Side-chain edits in a minibinder against a bacterial transcriptional regulator

The target, a bacterial transcriptional regulator: MGTPSARDKNCPPTATGTSVPYFPLESRHLQVRYALKESGNVNPDPFSRNCGSRKVIDRIGDRWSVLVVLTLADGEKRYGELAERIDGISQKMLTQTLRGLERDGIVTRTVHASVPPRVDYALTDLGRSLLDLVAGLEEWATRHLAEVEAAQARYDAR

The starting binder, 78 residues long: MSEYIKEMKELVKLAEPKNAKVMQEVADDMDDADEQFLRVVIKYLKKYIKENPGDKEVLEKYLKAVKKMLEKYEKENQ

Predicted complex (target, then binder):
């Protein structure tokens, strides 16, 4: 009982006890950090590998997880539909990704006794709460694609 | 596990188009099958075979492959 959970033990208190960083109060990212503290994430330190906030960042930074969440945005999908819609994902990677998302409570898997039987994957309420953030990553990528490609070309020409 | 899924997909090729479509849809969900799904599929296929006698021999082999997947799943959880 007195032993901290693996998350708590591996998620030390904010190490900035000697100084408090200044940043604009109207910043959206500051509002997100404050909200995470309010939800019980007492150490929102994405730079600590084993901190709970870092593990969440690792999930939404995973390309296959992002693509699965985006694909489920408009409704539930079958395994085969996900595999078809996500170009380049292997069966092994899709299965691992779905199991991770289900374990995290982001996706739910439902067996339907329909005609014929099917398995559907859908976003949970938690998964939907991440959708704006995940969609924003995709939107940023699309909006800035030409700029990124130009930078890549300059780098590769070295 | 993949051996039984491969057998199921080969059997799809031997079925009439109507039955092949149903078998294909079931096979597409087998890559992440669990015990619950396998049991639901077995129950469905038993009824389907009674209602669709045209490919009875092919469908019974297909059902047998699904039953073997469930048996393997149950042994591995012992």
């Amino acid at each position: 009982m007195g032993t901290p959970s693996a998350r708590d033990k591996n998620c030390p208190p904010t190490a900035t006890g000697t100084s408090v960083p200044y940043f604009p109060l109207e910043s959206r990212h500051l509002q997100v950090r404050y909200a995470l503290k309010e939800s019980g994430n007492v150490n929102p330190d994405p730079f600590s590998r084993n901190c709970g906030s870092r593990k969440v960042i690792d999930r939404i930074g995973d390309r296959w997880s992002v693509l699965v969440v985006l694909t489920l945005a408009d409704g539930e999908k079958r395994y085969g539909e996900l595999a078809e819609r996500i170009d380049g994902i292997s069966q092994k990677m899709l299965t691992q990704t779905l199991r991770g998302l289900e374990r995290d409570g982001i996706v739910t898997r439902t067996v339907h006794a329909s005609v014929p039987p099917r398995v559907d994957y859908a976003l949970t309420d938690l998964g939907r709460s991440l959708l704006d953030l995940v969609a924003g990553l995709e939107e940023w990528a699309t909006r800035h694609l030409a700029e990124v490609e130009a930078a890549q070309a300059r780098y590769d020409a070295r | 596990m993949s051996e039984y899924i491969k057998e199921m997909k080969e059997l799809v090729k031997l079925a009439e188009p109507k039955n092949a479509k149903v078998m294909q849809e079931v096979a597409d969900d087998m890559d992440d099958a669990d015990e619950q799904f396998l049991r639901v599929v077995i129950k469905y296929l038993k009824k389907y075979i009674k209602e669709n006698p045209g490919d009875k021999e092919v469908l019974e082999k297909y059902l047998k492959a699904v039953k073997k997947m469930l048996e393997k799943y149950e042994k591995e959880n012992q």

The site on the target spans helices (Tyr79, Gly80, Gln91, Thr95, Arg99), strands (Arg109, Val111, Arg118, Val119, Tyr121) and loops (Arg78 and Ala113 to Pro117). The binder meets it with helices 2 and 3 and the loop between them. All structures and outcomes here are computed predictions, not experimental measurements.

Edits always refer to the binder. Each mutant is made from and compared with the baseline, the best design so far.

Does p.Phe37Asp make the binder stick better to the target?

Prediction: No, binding stays roughly where it was, and the edit is not kept. In helix 3, Phe37 lies against target Val111, Pro117, Arg118 and Val119. Aspartate retains only Val111 but adds a salt bridge to target Arg109, while binder Glu25 gains one to target Arg78. The new charge pairs may offset the lost packing.

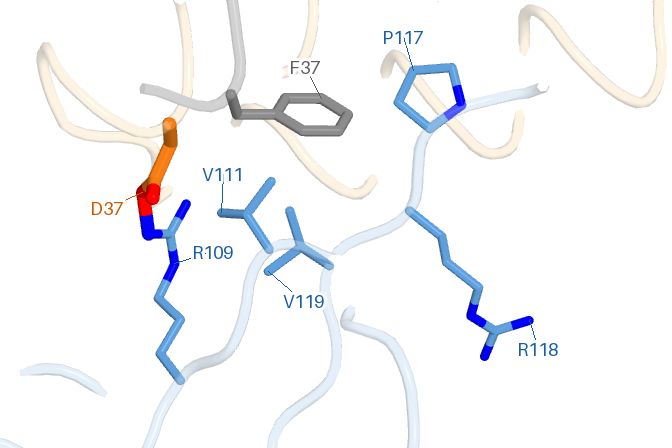
The p.Phe37Asp edit, with the old side chain gray, the new one orange, and target residues including Arg109, Val111 and Pro117 blue. In every panel, a dashed line is a polar contact in that particular model; some don't hold up in repeat predictions, and the text doesn't count them.

Does combining p.Val22Phe and p.Asp29Val weaken or strengthen the association?

Prediction: It weakens it, and no reliable bound arrangement emerges. In the baseline's helix 2, Val22 touches target Pro116, while Asp29 pairs with target Arg78 and hydrogen-bonds to the Val119 backbone. Valine's side chain can make neither polar link, and phenylalanine may crowd the target loop, so either edit could be responsible.

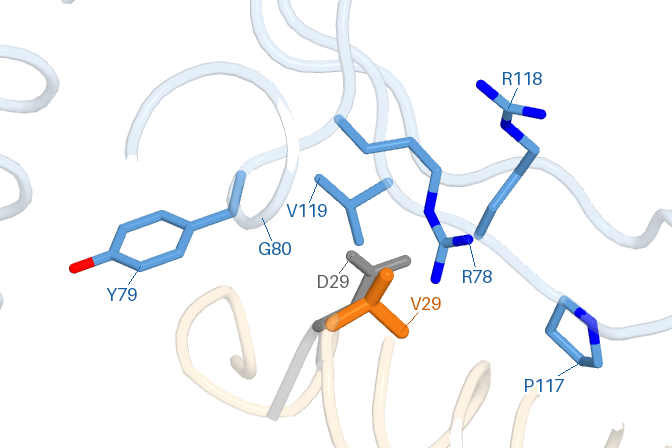
The p.Asp29Val edit, overlaid on the baseline pose, with target Arg78 and Val119.

Is complex formation favoured or disfavoured by p.Val41Tyr?

Prediction: Disfavoured. Val41, in helix 3, rests against target Pro117. The mutant cannot be placed with confidence, perhaps because a large aromatic ring does not fit where compact valine sits.

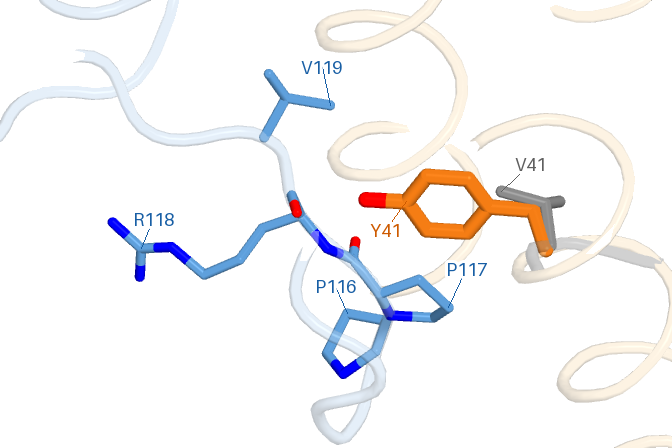
The p.Val41Tyr edit, overlaid on the baseline pose, with target Pro116 to Val119.

Does p.Val26Thr sacrifice binding strength?

Prediction: No, strength is about preserved, and the baseline stands. Val26, in helix 2, only grazes target Pro116, and the similarly sized but polar threonine makes no lasting contact. Nearby, binder Glu25 gains a salt bridge to target Arg78 and binder Asp29 loses its bond to target Val119. Valine seems to contribute little here.

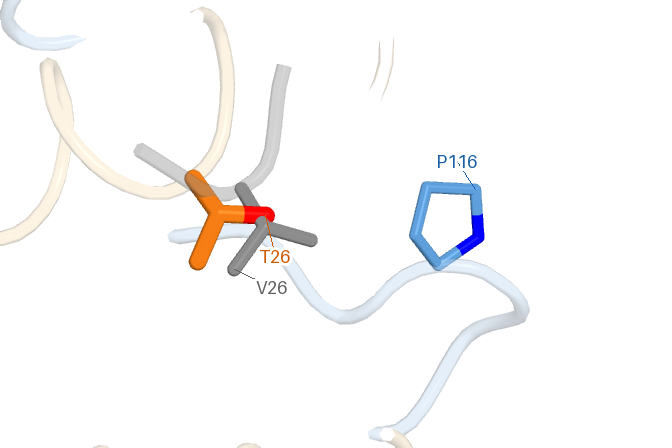
The p.Val26Thr edit with target Pro116.

True or false: the p.Asp31Pro mutant binds less tightly than the baseline does.

Prediction: False; it binds far more tightly and becomes the baseline. Asp31, in helix 2, sits against target Tyr79 and Gln91 and hydrogen-bonds to the latter. Proline gives up that bond but touches both residues. A plausible reading is that this patch prefers a nonpolar ring to a carboxylate, which is costly to draw out of water.

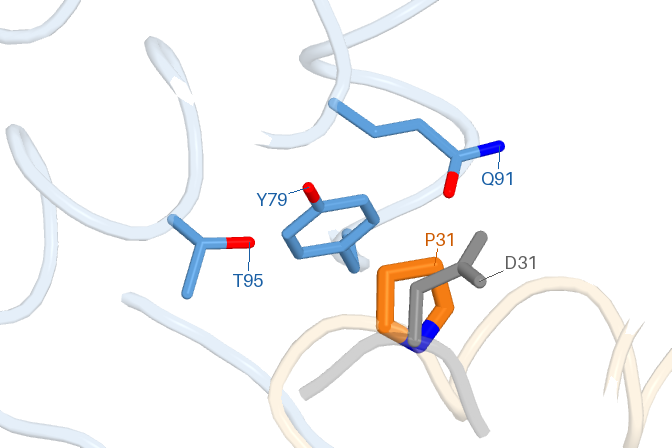
The p.Asp31Pro edit with target Tyr79, Gln91 and Thr95.

Does p.Ala33Ser help the binder hold on to the target?

Prediction: No, it makes binding much worse, leaving the binder's placement uncertain. Ala33, in the binder's loop, only brushes target Arg99 and Arg109. These light contacts do not explain why an added hydroxyl costs so much.

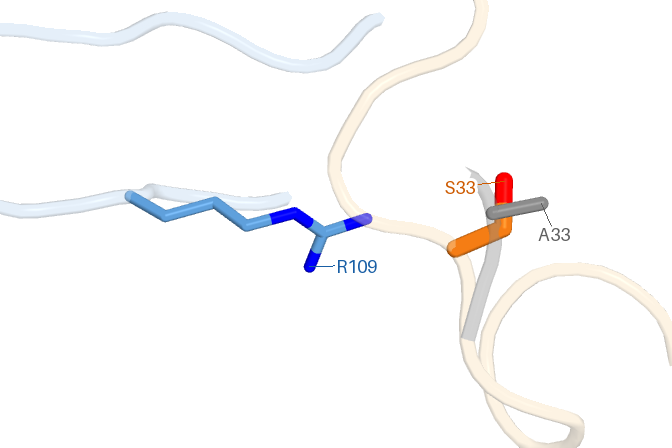
The p.Ala33Ser edit, overlaid on the baseline pose, with target Arg109.

Do p.Asp29Leu and p.Asp32Gln together weaken or strengthen the association?

Prediction: They weaken it greatly, and no dependable complex is modelled. Asp32, at the end of helix 2, forms salt bridges with target Arg99 and Arg109, hydrogen-bonds to Tyr121, and touches Tyr79 and Thr95. Binder Asp29 pairs with target Arg78. Removing both negative charges probably deprives these arginines of partners, though each edit's share is unknown.

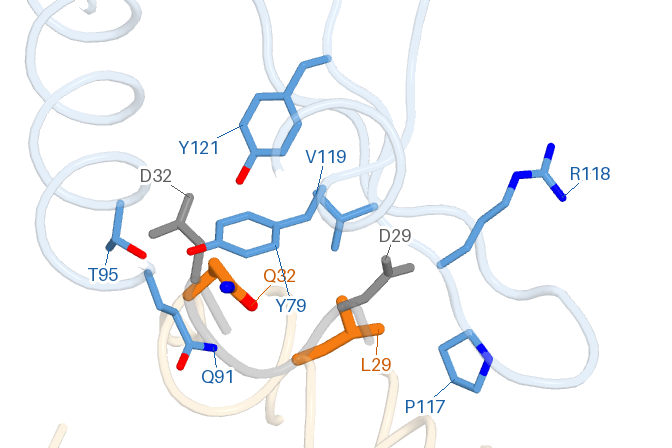
The p.Asp32Gln and p.Asp29Leu edits with target Tyr79, Thr95, Val119 and Tyr121.

Is complex formation favoured or disfavoured by p.Val26Glu?

Prediction: Strongly disfavoured, with no clear docking position. Binder Val26 lies just within reach of target Arg78, Pro116 and Pro117. Since neutral threonine is tolerated, the trouble may be a charge pressed against the prolines, despite the nearby arginine.

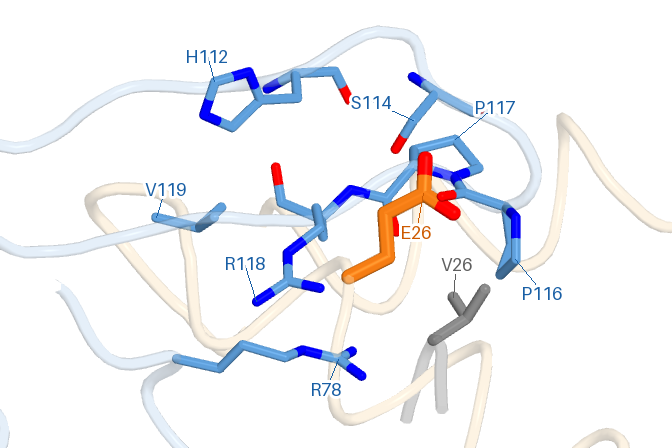
The p.Val26Glu edit, overlaid on the baseline pose, with target Arg78, Pro116 and Pro117.

Does p.Phe37Leu sacrifice binding strength?

Prediction: No, strength is roughly preserved, and the baseline keeps Phe37. Leucine still reaches target Val111 and Val119 but loses Pro117 and Arg118. As with aspartate, the aromatic ring appears dispensable.

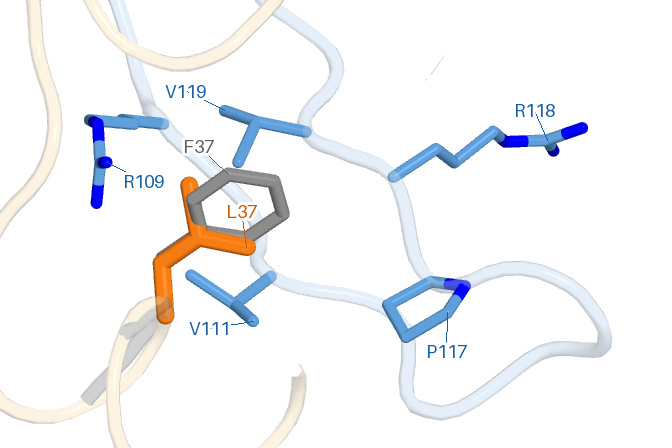
The p.Phe37Leu edit with target Val111 and Pro117 to Val119.

True or false: the p.Val26Leu mutant binds less tightly than the baseline does.

Prediction: False; it binds more tightly, and Leu26 joins Pro31 in the baseline. Where valine only skims the target, leucine settles against target Pro117, although binder Glu25 loses contacts with target Arg78 and Pro116. Longer reach without a charge would explain why leucine helps while threonine and glutamate do not.

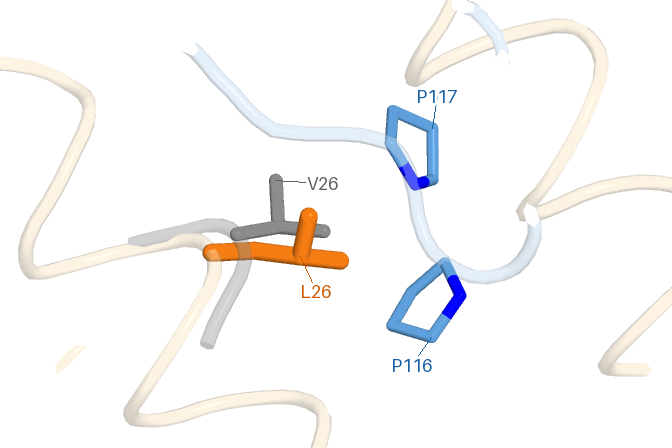
The p.Val26Leu edit with target Pro116 and Pro117.

Does p.Asp34Pro make the binder stick better?

Prediction: No, binding is much worse, and the bound position becomes uncertain. Asp34, in the binder's loop, forms a salt bridge with target Arg109. Proline removes the charge and restricts the backbone, and either could matter.

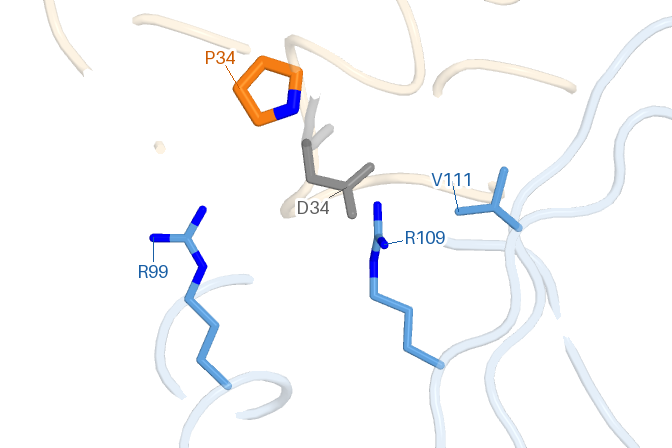
The p.Asp34Pro edit, overlaid on the baseline pose, with target Arg99, Arg109 and Val111.

Does pairing p.Lys9His with p.Tyr44Asn weaken or strengthen the association?

Prediction: It weakens it greatly. Lys9, in helix 1, scarcely reaches target Gln91, and histidine makes no stable contact. Tyr44, in helix 3, covers target Val115, Pro116 and Pro117. Asparagine keeps only Pro117, adding hydrogen bonds to the target backbone at Ala113 and Ser114. Lost nonpolar cover is a plausible cause, but the edits are not separated.

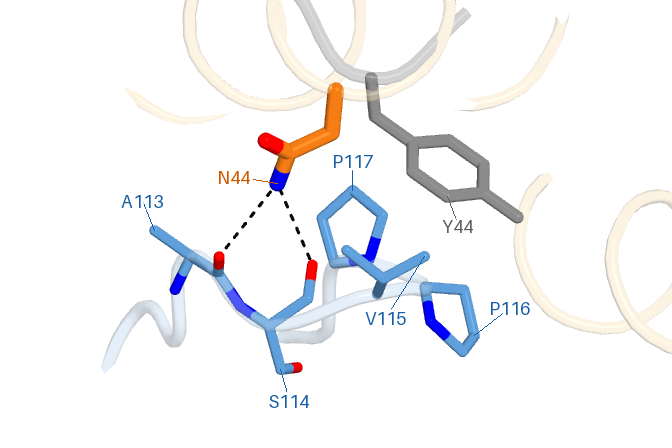
The p.Tyr44Asn edit with target Ala113 to Pro117.

Is complex formation favoured or disfavoured by p.Asp29Asn with p.Glu60Lys?

Prediction: Strongly disfavoured. Asparagine has nearly aspartate's shape, yet loses both the salt bridge to target Arg78 and the bond to the Val119 backbone. Binder position 60, in helix 4, has no regular target contact before or after. This points toward the charge on Asp29, though lysine also makes the binder more positive against an arginine-rich site.

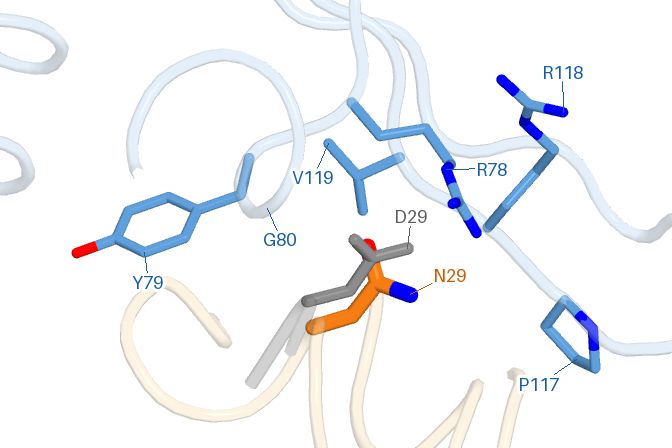
The p.Asp29Asn edit with target Arg78 and Pro117 to Val119.

Does p.Asp34Gln sacrifice binding strength?

Prediction: Yes, a great deal, and the mutant finds no convincing placement. Neutral glutamine cannot replace the salt bridge to target Arg109. Because it lacks proline's backbone constraint, the missing charge is the simplest explanation for both results at this position.

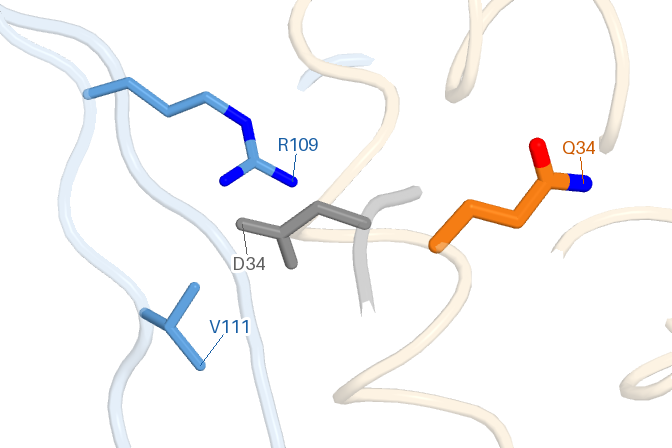
The p.Asp34Gln edit, overlaid on the baseline pose, with target Arg109 and Val111.

True or false: the mutant with p.Phe37Leu and p.Tyr44Gly binds less tightly than the baseline does.

Prediction: True, it binds far less tightly. Leu37 holds only target Val119, and Gly44 hardly meets the loop that tyrosine covers, though binder Tyr48 now reaches target Val115. Leucine alone is tolerated in an earlier baseline, so suspicion falls on glycine, which removes packing and tends to destabilise helices. A joint effect remains possible.

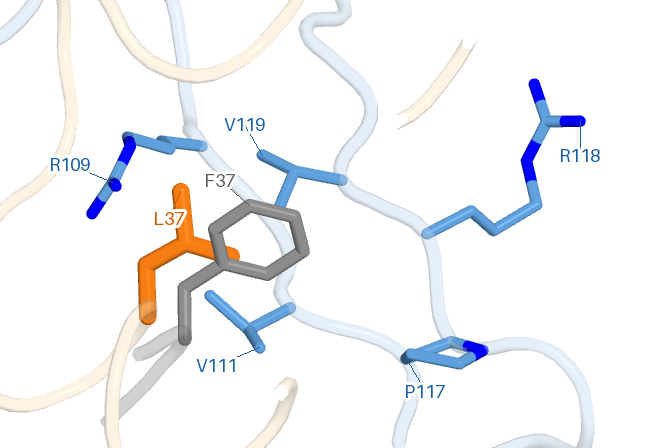
The p.Phe37Leu edit with target Val111, Pro117 and Val119.

Do p.Pro31Phe and p.Tyr44Ala together make the binder stick better?

Prediction: Yes, they improve binding, and both enter the baseline. Phe31 keeps the contacts with target Tyr79 and Gln91, and its backbone hydrogen-bonds to target Thr95. Ala44 touches only target Pro117, while binder Lys47 reaches target Val115 and binder Asp28 meets target Gly80. An aromatic ring may suit Tyr79, but this pair alone cannot assign the credit.

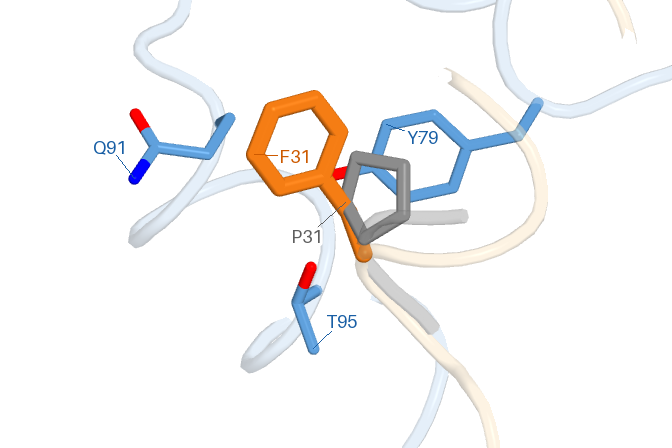
The p.Pro31Phe edit with target Tyr79, Gln91 and Thr95.

Does p.Phe31Pro weaken or strengthen the association?

Prediction: It weakens it greatly, so Phe31 stays. Proline still touches target Tyr79 and Gln91, but the Thr95 bond disappears, as does the bond from binder Asp29 to target Val119. With Ala44 unchanged, this isolates the value of phenylalanine. It suggests that Phe31 drives the preceding gain and that alanine may even carry a cost.

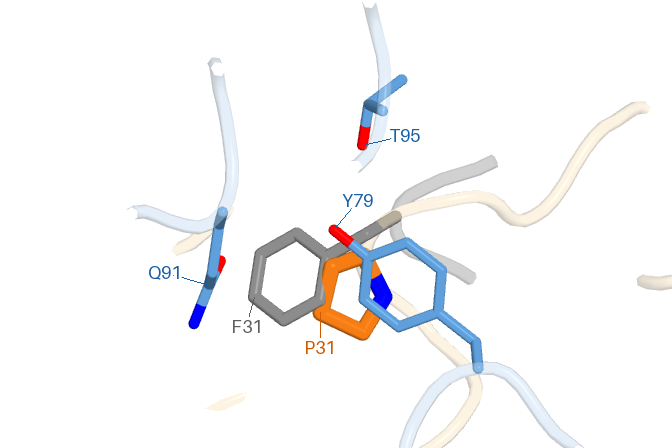
The p.Phe31Pro edit with target Tyr79, Gln91 and Thr95.

Is complex formation favoured or disfavoured by p.Asp29His with p.Phe31Lys?

Prediction: Strongly disfavoured, with no trustworthy bound structure. Histidine removes the acid that pairs with target Arg78, and lysine replaces the ring beside target Tyr79 with a positive charge. Both seem ill suited to this basic surface, but their effects cannot be told apart.

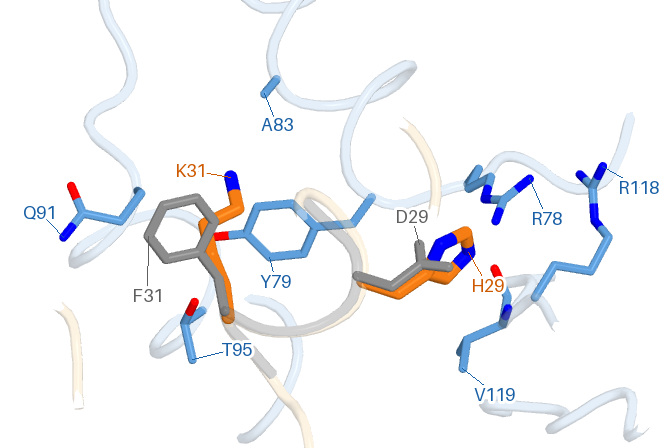
The p.Asp29His and p.Phe31Lys edits, overlaid on the baseline pose, with target Arg78, Tyr79 and Gln91.

The best design of the series carries p.Val26Leu, p.Asp31Phe and p.Tyr44Ala relative to the start, and is predicted to bind far better than the starting binder.

Its sequence: MSEYIKEMKELVKLAEPKNAKVMQELADDMFDADEQFLRVVIKALKKYIKENPGDKEVLEKYLKAVKKMLEKYEKENQ

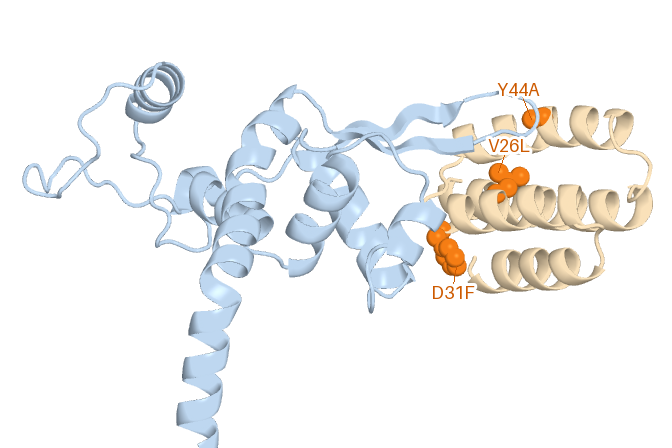
The whole final complex, with the target pale blue, the binder pale orange, and side chains that differ from the start as orange spheres.

What does this target want from a binder? The predictions favour aspartates facing its arginines: binder Asp29 against target Arg78, Asp32 against Arg99 and Arg109, and Asp34 against Arg109. The case is clearest for Asp34, since the other two change only in double mutants. They also favour nonpolar packing beside those charges, with phenylalanine at binder position 31 against target Tyr79 and Gln91, and leucine at 26 against target Pro117.

Binder position 37 is permissive, while 33 does better with alanine than serine, and 41 with valine than tyrosine. Position 44 accepts tyrosine, or alanine alongside Phe31, whereas the double mutants with asparagine or glycine there fare badly. Above all, the predictions advise against neutralising Asp29, Asp32 or Asp34, and against placing a charge at 26 or 31.